Engineer: This site on Pediococcus dUTPase mixes leucines and a methionine with histidines and many charged side chains. A binder has to cover the greasy parts without stranding the polar ones.

The target sequence is: MKKLLNIPKMLQSSIQLDRSIAAEKELTLNWPERIKNTLLSLDVELSEVANTSEWFKVWKEHKGKNDEGKTVRETLLVEYVDAIDFFLLFASQKQWVENVDLTSEQFKKLETSDSKLNLTDTYLAIKSMLFSSSVSNRPDNFRHAWHLYLKLGMVGFGFSPAEIEEAFYQKNKINYQRQENNY

The starting 90-residue minibinder is: MTDKELEKIAQELLKQAKKDPTVESIRKKVREIASKMEYPDQAALVDAIGVMIFKAKDPKDKKLFKKVFDVAARVVDVYQKIYLKRVRAQ

In silico complex, binder last:
């Protein structure tokens, strides 16, 4: 059986978590400010991925941070999936949800490479496309930022779809528990 | 198509854009190339062009790659709906 990320389910989990937090905290930001805040949060999480991986620290011989009780790989995976939540939420807020799901052929294309991925060029392209999507209101730019982010994880860091999805649901325990309880 | 093949095509697009940097010329070349691909490869080509912006060393090449990317992304976006409709009909 071919393993794909269940993006529609992950998207619903992100939306439900955001709604739960907004209701509990009685957030006062108006809709445009909420969208900007989500974009800022996504930008911060992307930067935390680079900070955790440390690939850019060319002077450092032993790269990668690890949290207590976790390997370097496990620590990076947690940071990597944090940004996925904000990608999906941003897509929902912009009404660009059609741009996050992928077909089996698209997924296979993104997880396969015949060469080593340039992490820095890919990362900079992700941020460039993401900000351009907001400035120019272009969902196609967002779609390609999202594609490159998935490729960064699967090809760049070597995470499998199963690893990514499992880590995502561990982060969103409330929504995972709701799915289990709603059999 | 492989990532190396897509990178070669992206480089060819830059080379052609240096010869004729008009939007009309770039769009025509992108459409010609895209007609030989299915949408998953067309989308991957746009991704590759986007990465090439940052790989390029000359500021004029970076600016031209950005122009090529913007044109290619719009051309390929038209094909997405056709592709999704076809796949969903199966």
């Amino acid at each position: 059986m071919k393993k794909l990320l269940n993006i529609p389910k992950m998207l619903q989990s992100s939306i439900q978590l955001d709604r739960s937090i907004a209701a509990e905290k009685e957030l006062t930001l108006n809709w445009p400010e909420r969208i900007k805040n989500t974009l800022l949060s996504l930008d911060v999480e992307l930067s935390e991925v680079a900070n955790t991986s440390e690939w850019f620290k060319v002077w450092k011989e032993h790269k990668g941070k690890n949290d207590e009780g976790k390997t370097v790989r496990e620590t990076l995976l947690v940071e990597y999936v944090d940004a996925i939540d904000f990608f999906l939420l941003f897509a929902s807020q912009k009404q660009w949800v059609e741009n996050v799901d992928l077909t089996s052929e698209q997924f296979k294309k993104l997880e396969t490479s015949d060469s080593k991925l340039n992490l820095t060029d890919t990362y900079l392209a992700i941020k460039s496309m993401l900000f351009s999507s907001s400035v120019s209101n272009r969902p196609d730019n967002f779609r390609h930022a999202w594609h490159l982010y998935l490729k960064l994880g699967m090809v760049g860091f070597g995470f499998s779809p199963a690893e990514i999805e499992e880590a995502f649901y561990q982060k969103n325990k409330i929504n995972y528990q709701r799915q289990e309880n709603n059999y | 198509m492989t990532d190396k093949e897509l990178e070669k095509i992206a480089q060819e697009l830059l080379k052609q854009a240096k010869k004729d940097p008009t939007v009309e010329s770039i769009r025509k070349k992108v459409r010609e190339i895209a007609s030989k691909m299915e949408y998953p490869d067309q989308a991957a080509l746009v991704d590759a062009i986007g990465v090439m912006i940052f790989k390029a060393k000359d500021p004029k090449d970076k600016k031209l790659f950005k122009k090529v990317f913007d044109v290619a992304a719009r051309v390929v976006d038209v094909y997405q709906k056709i592709y999704l409709k076809r796949v969903r009909a199966q």

Analyst: Every structure and binding outcome here is computed, with no experiment behind it.

Engineer: With binder Pro40 to Lys, Asp47 to Thr and Phe54 to Ala, does the design hold the target as well as before?

Analyst: No, it is predicted to hold far less well. In the starting design's third helix, Pro40 rests against target Glu105 and Gln106, Asp47 hydrogen-bonds to target His144, and Phe54 covers a patch around target Leu124. The variant has no reliable placement, and no single swap can be blamed. The start remains the incumbent, the best design so far.

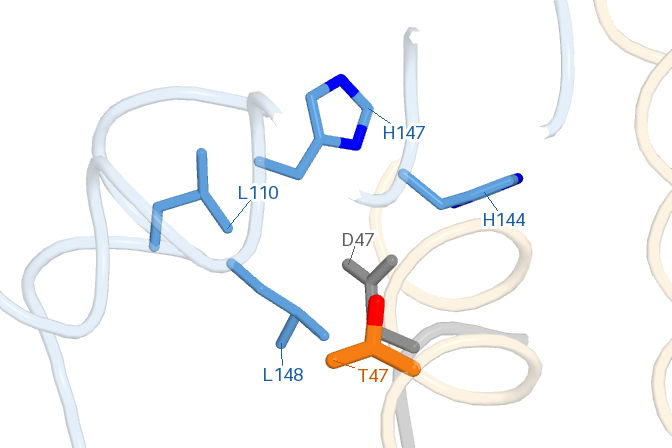
Asp47 to Thr on the earlier pose, with the old side chain gray, the new one orange, and target residues including His144 and Leu148 blue. Throughout, dashed lines are the polar contacts of just the one model drawn; a bond that most other predictions lack is treated as absent in the text.

Engineer: Are binder Lys4 to Val, Pro40 to Ala and Leu84 to Met likely to hurt the interaction?

Analyst: Yes, the prediction is much worse, with no dependable bound arrangement. Lys4 originally lies against target Asp114 and Ser115, Pro40 meets target Glu105, and Leu84 only grazes target Thr103. Their effects cannot be separated.

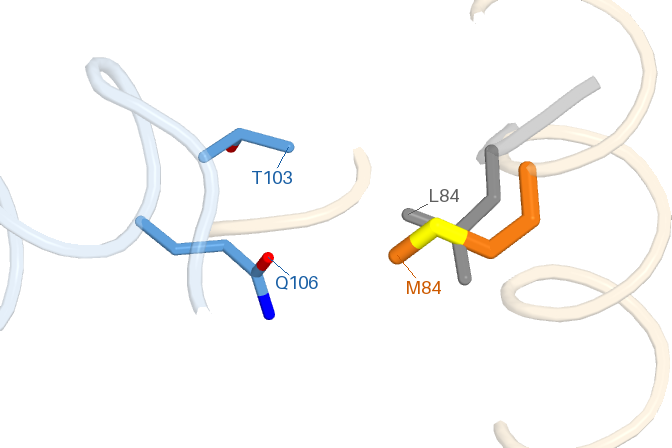
Leu84 to Met on the earlier pose, beside target Thr103 and Gln106.

Engineer: Is binding preserved with binder Asp3 to Ile?

Analyst: No, predicted binding is greatly reduced. Asp3, in the first helix, hydrogen-bonds to target Ser113 and forms a salt bridge with target Lys151. An isoleucine side chain can do neither, which may explain why the variant finds no clear seat.

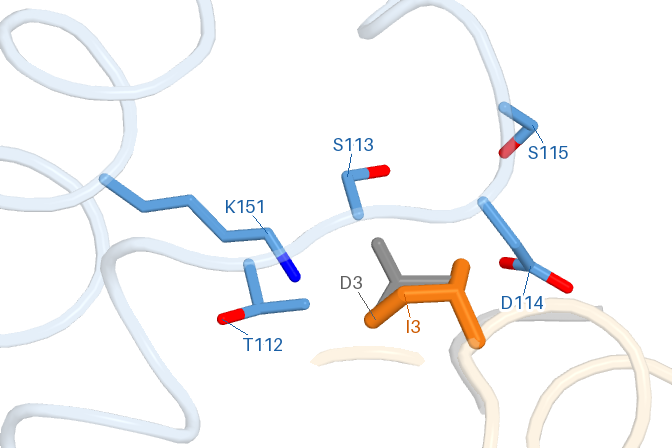
Asp3 to Ile on the earlier pose, near target Ser113, Asp114 and Lys151.

Engineer: If the swap is binder Asp3 to Arg, does binding suffer?

Analyst: Yes, modelled binding suffers badly and the placement is uncertain. Arginine removes a like-charge pairing with target Asp114, but would bring positive charge toward target Lys151. Both replacements suggest that a short, acidic side chain suits this spot.

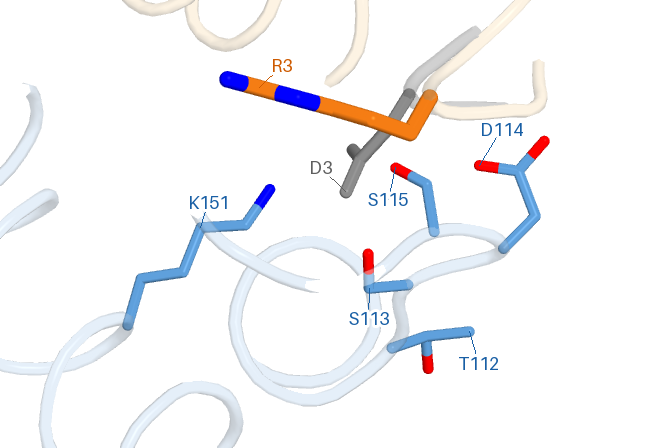
Asp3 to Arg on the earlier pose, near target Ser113, Asp114 and Lys151.

Engineer: Which direction does binding move with binder Met52 to Gln?

Analyst: Sharply downward in the prediction, with no trustworthy pose. Met52, in the third helix, has no lasting contact with the target, so contacts do not explain this. A polar side chain might disturb the binder's own packing.

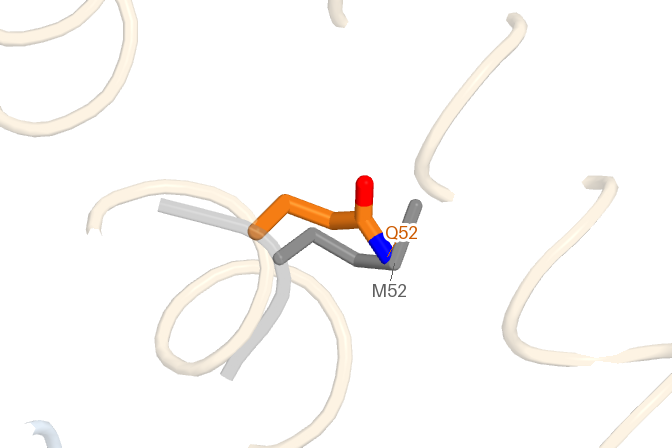
Met52 to Gln, with no target residue close enough to draw.

Engineer: With binder Met1 to Gln, Lys4 to Asn and Asp77 to Leu, does the design hold on as well?

Analyst: No, its predicted hold is far weaker and its position unresolved. In the incumbent, Met1 and Lys4 make backbone hydrogen bonds to target Lys109 and Asp114, while Asp77, in the fourth helix, pairs with target Arg143. Leucine cannot keep that salt bridge, though the other swaps may also contribute.

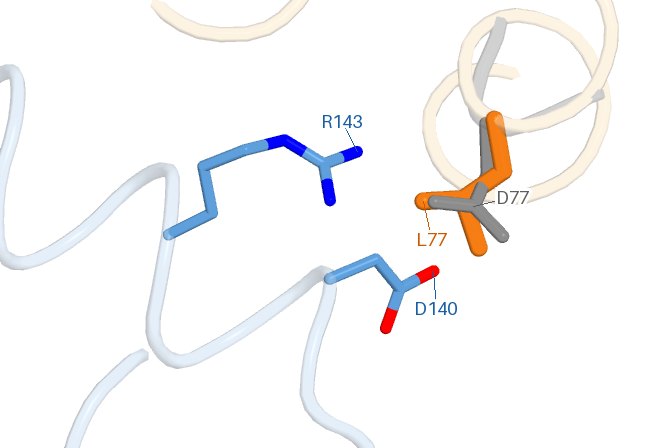
Asp77 to Leu on the earlier pose, beside target Asp140 and Arg143.

Engineer: Is binder Val46 to Ser likely to hurt?

Analyst: Yes, it is expected to hurt a great deal. Val46, in the third helix, presses against target His144. Smaller, polar serine probably covers that ring poorly, and no convincing complex emerges.

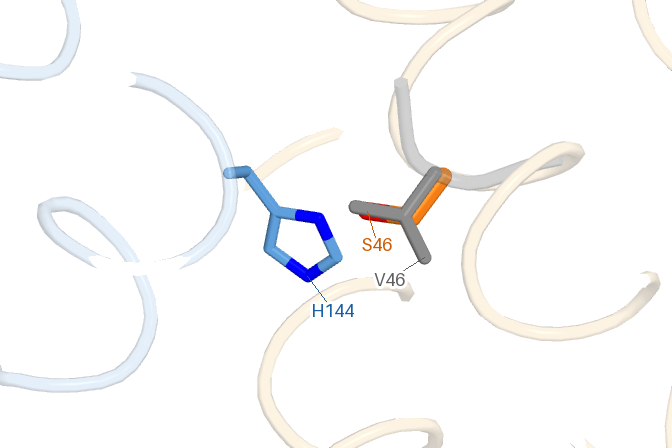
Val46 to Ser on the earlier pose, beside target His144.

Engineer: Is binding preserved with binder Ala48 to Ile?

Analyst: Preserved and improved, by prediction, so this design becomes the incumbent. Neither side chain at this third-helix position steadily touches the target. Elsewhere, binder Val51 gains contact with target Thr122, and binder Asp70 loses a backbone hydrogen bond to target Arg138. Isoleucine may support the helix from within, but the contacts leave the cause open.

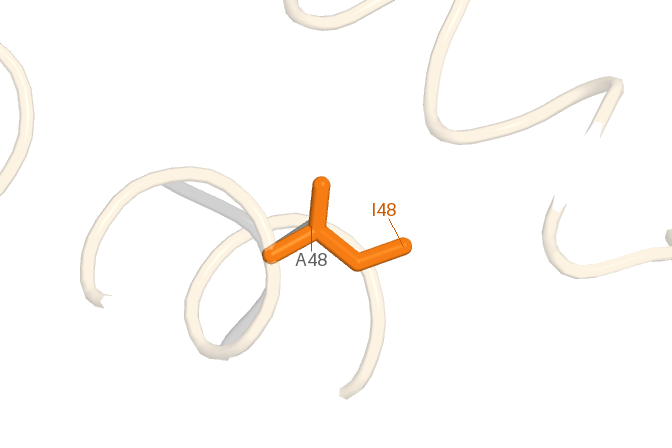
Ala48 to Ile, with no target residue close enough to draw.

Engineer: With Ile48 carried forward, does binding suffer from binder Tyr83 to Val?

Analyst: Yes, computed binding suffers heavily, with no settled pose. Tyr83, in the fourth helix, hydrogen-bonds to target Thr103 and Glu105 and leans on target Gln106. Valine lacks both the reach and the hydroxyl, a likely reason for the loss.

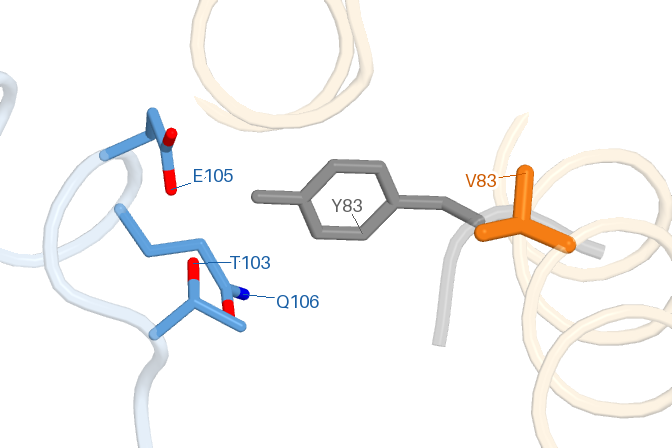
Tyr83 to Val on the earlier pose, near target Thr103, Glu105 and Gln106.

Engineer: Which way does binding move with binder Val46 to Tyr?

Analyst: Steeply downward in the model, and the binder cannot be placed reliably. Tyrosine may be too bulky for valine's space against target His144. Together with the serine result, this suggests a need for a compact, nonpolar side chain.

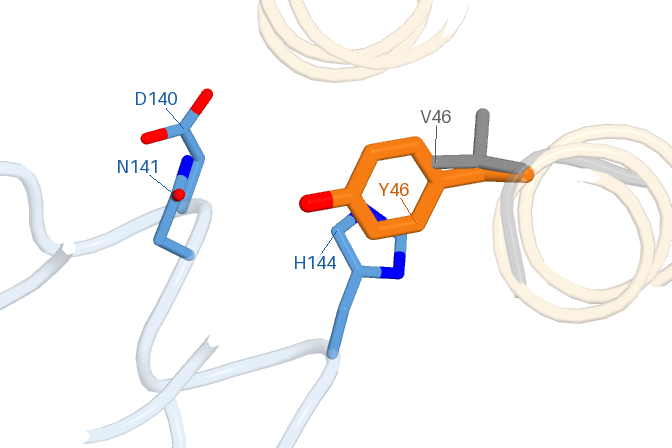
Val46 to Tyr on the earlier pose, near target Asp140, Asn141 and His144.

Engineer: Does the design hold on as well with binder Asp47 to Gly?

Analyst: No, it is predicted to hold far less well, with no clear docking. Glycine has no side chain to hydrogen-bond with target His144 or lie against target Leu148, as Asp47 does. It may also loosen the helix.

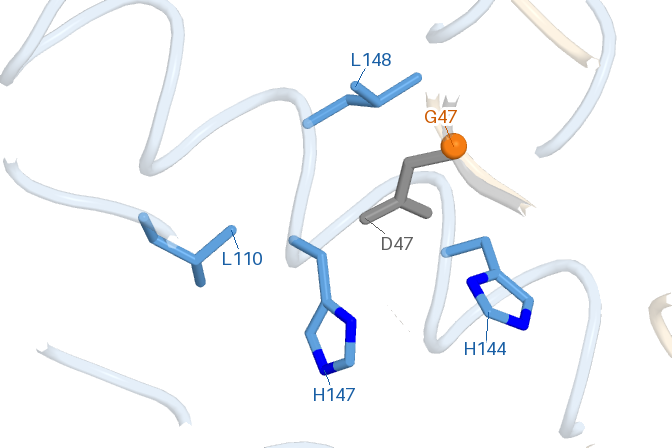
Asp47 to Gly on the earlier pose, near target His144, His147 and Leu148.

Engineer: Is binder Val51 to Ile likely to hurt the interaction?

Analyst: No, the predicted interaction stays about the same. This third-helix position keeps target Asp121 and Leu148 but loses target Thr122. Meanwhile, binder Asp47 gains a hydrogen bond to target His147, and binder Phe69 reaches target His144. The changes may offset each other, and the incumbent keeps valine.

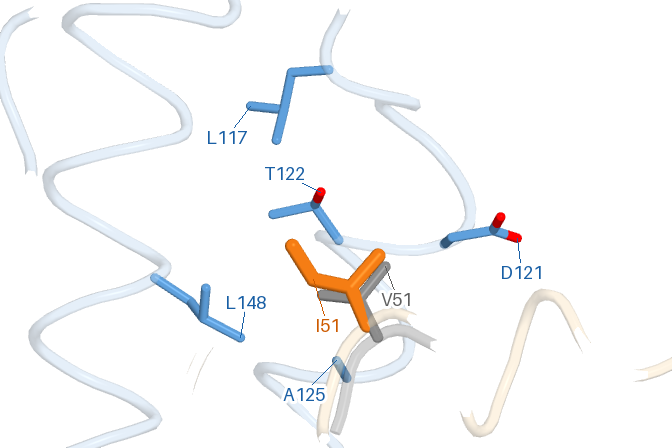
Val51 to Ile, near target Asp121, Thr122 and Leu148.

Engineer: Is binding preserved with binder Phe54 to Val?

Analyst: No, modelled binding is much reduced and the pose is in doubt. The phenylalanine ring spans target Asp121, Leu124, Ala125 and Ser128, along successive helical turns. Valine is also hydrophobic, but is probably too small to cover that surface, as alanine would be.

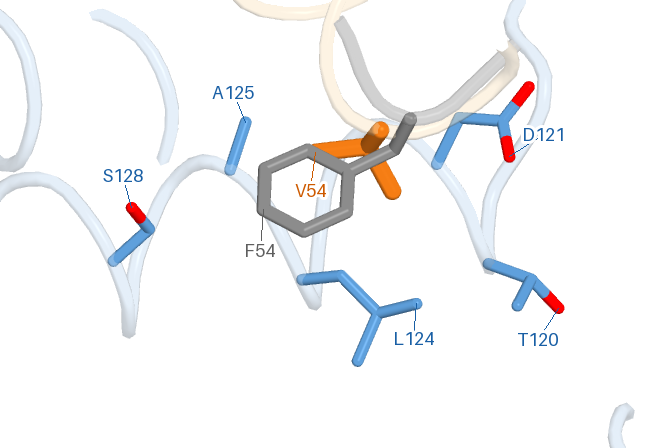
Phe54 to Val on the earlier pose, near target Asp121, Leu124, Ala125 and Ser128.

Engineer: If the swap is binder Glu7 to Asn, does binding suffer?

Analyst: Yes, predicted binding suffers greatly. In the incumbent's first helix, Glu7 hydrogen-bonds to target Ser115, whereas the shorter asparagine makes no persistent contact. Binder Thr2 and Lys4 also lose their packing against target Asp114 and Ser115, suggesting a looser grip on that loop. Binder Asp70 regains its backbone bond to target Arg138, apparently without compensating.

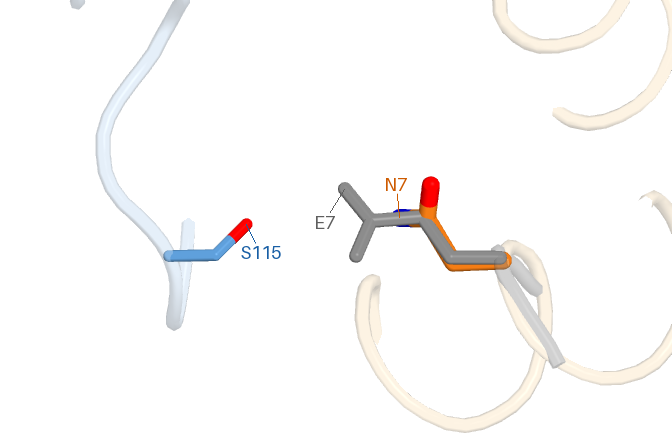
Glu7 to Asn, beside target Ser115.

Engineer: Which direction does binding move with binder Met1 to Leu, Tyr83 to Arg and Leu84 to Arg?

Analyst: Far downward, by prediction, and the binder sits differently. Its first residue's backbone bond moves from target Lys109 to target Arg19. Arg83 keeps none of tyrosine's contacts, and Arg84 pairs with target Glu33, where leucine only brushed target Thr103 and Gln106. A new salt bridge in a different pose need not mean a better interface.

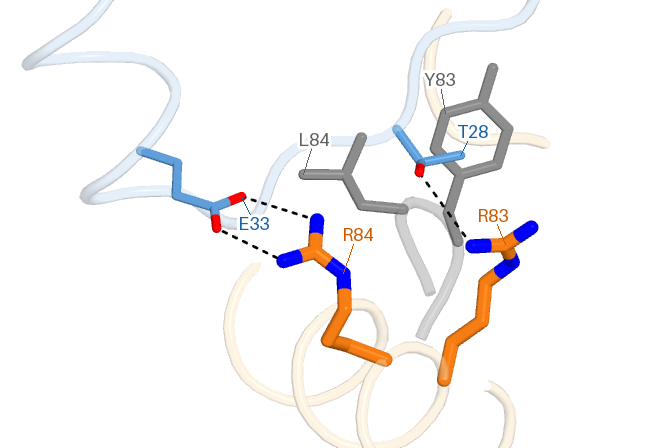
Tyr83 to Arg and Leu84 to Arg, with the old binder laid onto the new pose, near target Thr28 and Glu33.

Engineer: With binder Pro40 to Asp, Ala73 to Leu and Gln80 to Phe, does the design hold on as well?

Analyst: No, the computed hold is far poorer, with no credible placement. In the incumbent, Pro40 meets target Glu105, Ala73 skims target Arg138 and Asp140, and Gln80 hydrogen-bonds to target Arg143. Aspartate could repel that glutamate, but this design isolates none of the swaps.

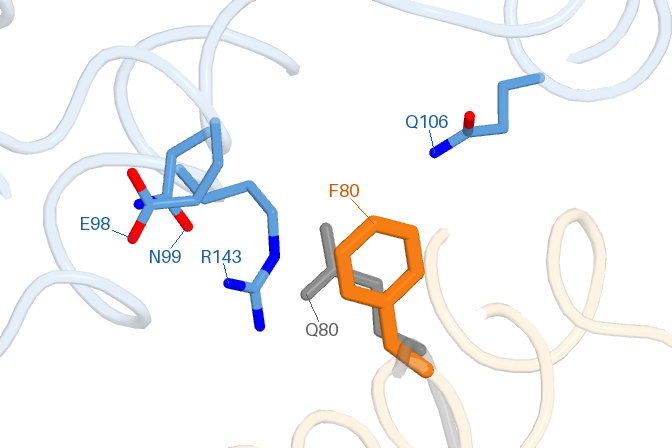
Gln80 to Phe on the earlier pose, near target Glu98, Asn99, Gln106 and Arg143.

Engineer: Are binder Ala43 to Ser, Val68 to Ile and Gln80 to Phe likely to hurt?

Analyst: No, they are predicted to help, and all three enter the incumbent. In the fourth helix, Phe80 trades glutamine's hydrogen bond for ring contact with target Asn99 and Arg143, and aromatic faces often suit such flat groups. Binder position 43 still only grazes target His144 and His147, while position 68 still lacks a steady target contact.

Elsewhere, binder Asp70 gains a salt bridge with target Arg138, and binder Leu84 meets target Glu98. Against that, binder Tyr39 loses its hydrogen bond to target Arg143, binder Val51 leaves target Thr122, and binder Asp77 nears the like-charged target Asp140. The credit belongs to the swaps as a group.

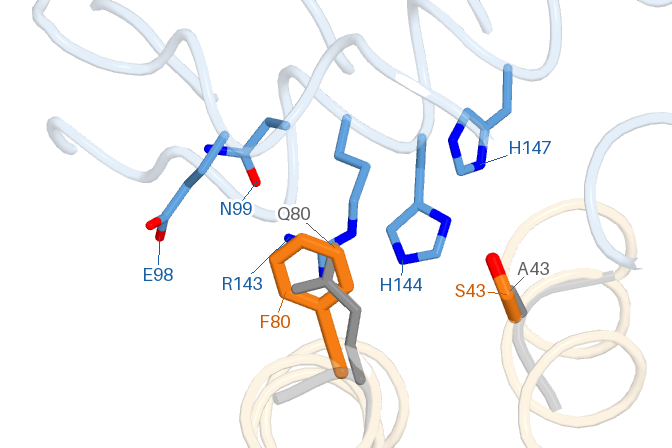
Gln80 to Phe and Ala43 to Ser, near target Asn99, Arg143, His144 and His147.

Engineer: Is binding preserved with binder Ser43 to Gln, Arg74 to Trp and Asp77 to Gln?

Analyst: No, predicted binding drops sharply, leaving no well-defined complex. Ser43 lies near target His144, Arg74 touches target Arg138 despite their like charges, and Asp77 pairs with target Arg143. Losing that salt bridge or adding bulk could each matter.

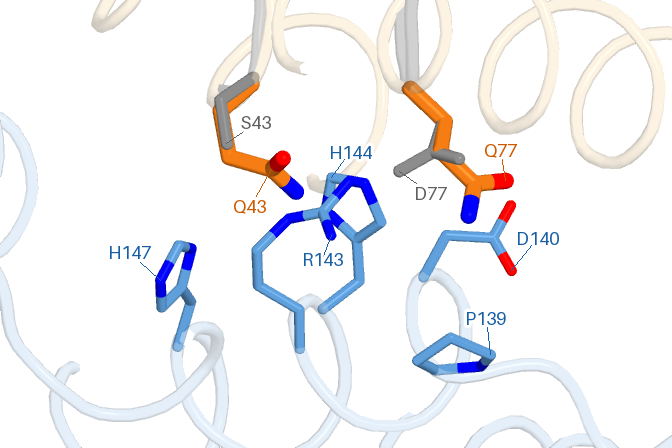
Asp77 to Gln and Ser43 to Gln on the earlier pose, near target Asp140, Arg143, His144 and His147.

Engineer: Which design is best overall?

Analyst: The one carrying binder Ala43 to Ser, Ala48 to Ile, Val68 to Ile and Gln80 to Phe. It is predicted to be far better than the start, with a confidently modelled interface.

Its sequence is: MTDKELEKIAQELLKQAKKDPTVESIRKKVREIASKMEYPDQSALVDIIGVMIFKAKDPKDKKLFKKIFDVAARVVDVYFKIYLKRVRAQ

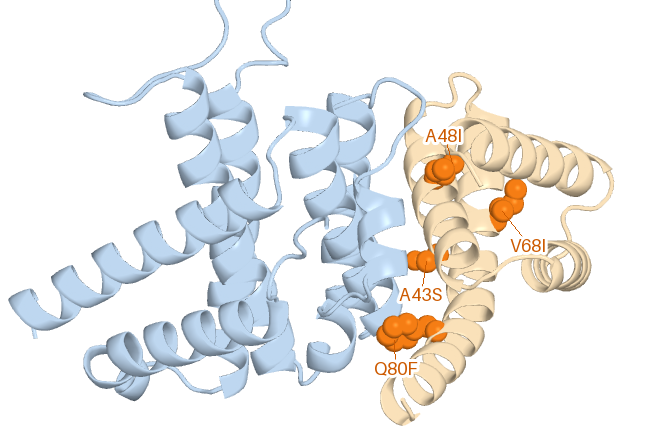
The whole final complex, with the target pale blue, the binder pale orange and side chains that differ from the start as orange spheres.

Engineer: What does this target want from a binder?

Analyst: At the centre, the predictions favor closely sized side chains: compact, nonpolar Val46 and hydrogen-bonding Asp47 against target His144, valine or isoleucine at binder position 51 against target Leu148, and the broad ring of Phe54 over target Leu124 and its neighbours.

Around that, they favor polar partners: binder Asp3 for target Ser113 and Lys151, binder Glu7 near the loop bearing target Ser115, and binder Tyr83 for target Thr103 and Glu105. Binder Asp41, Asp70 and Asp77 pair with target Lys109, Arg138 and Arg143, though none is tested alone. Away from direct contact, binder Ile48 and Met52 are favored, while Phe80 is supported only alongside Ser43 and Ile68.

On the binder, the predictions argue against removing the acids at positions 3, 7 and 47, shrinking the rings at 54 and 83, putting a small polar or bulky side chain at 46, or making 52 polar.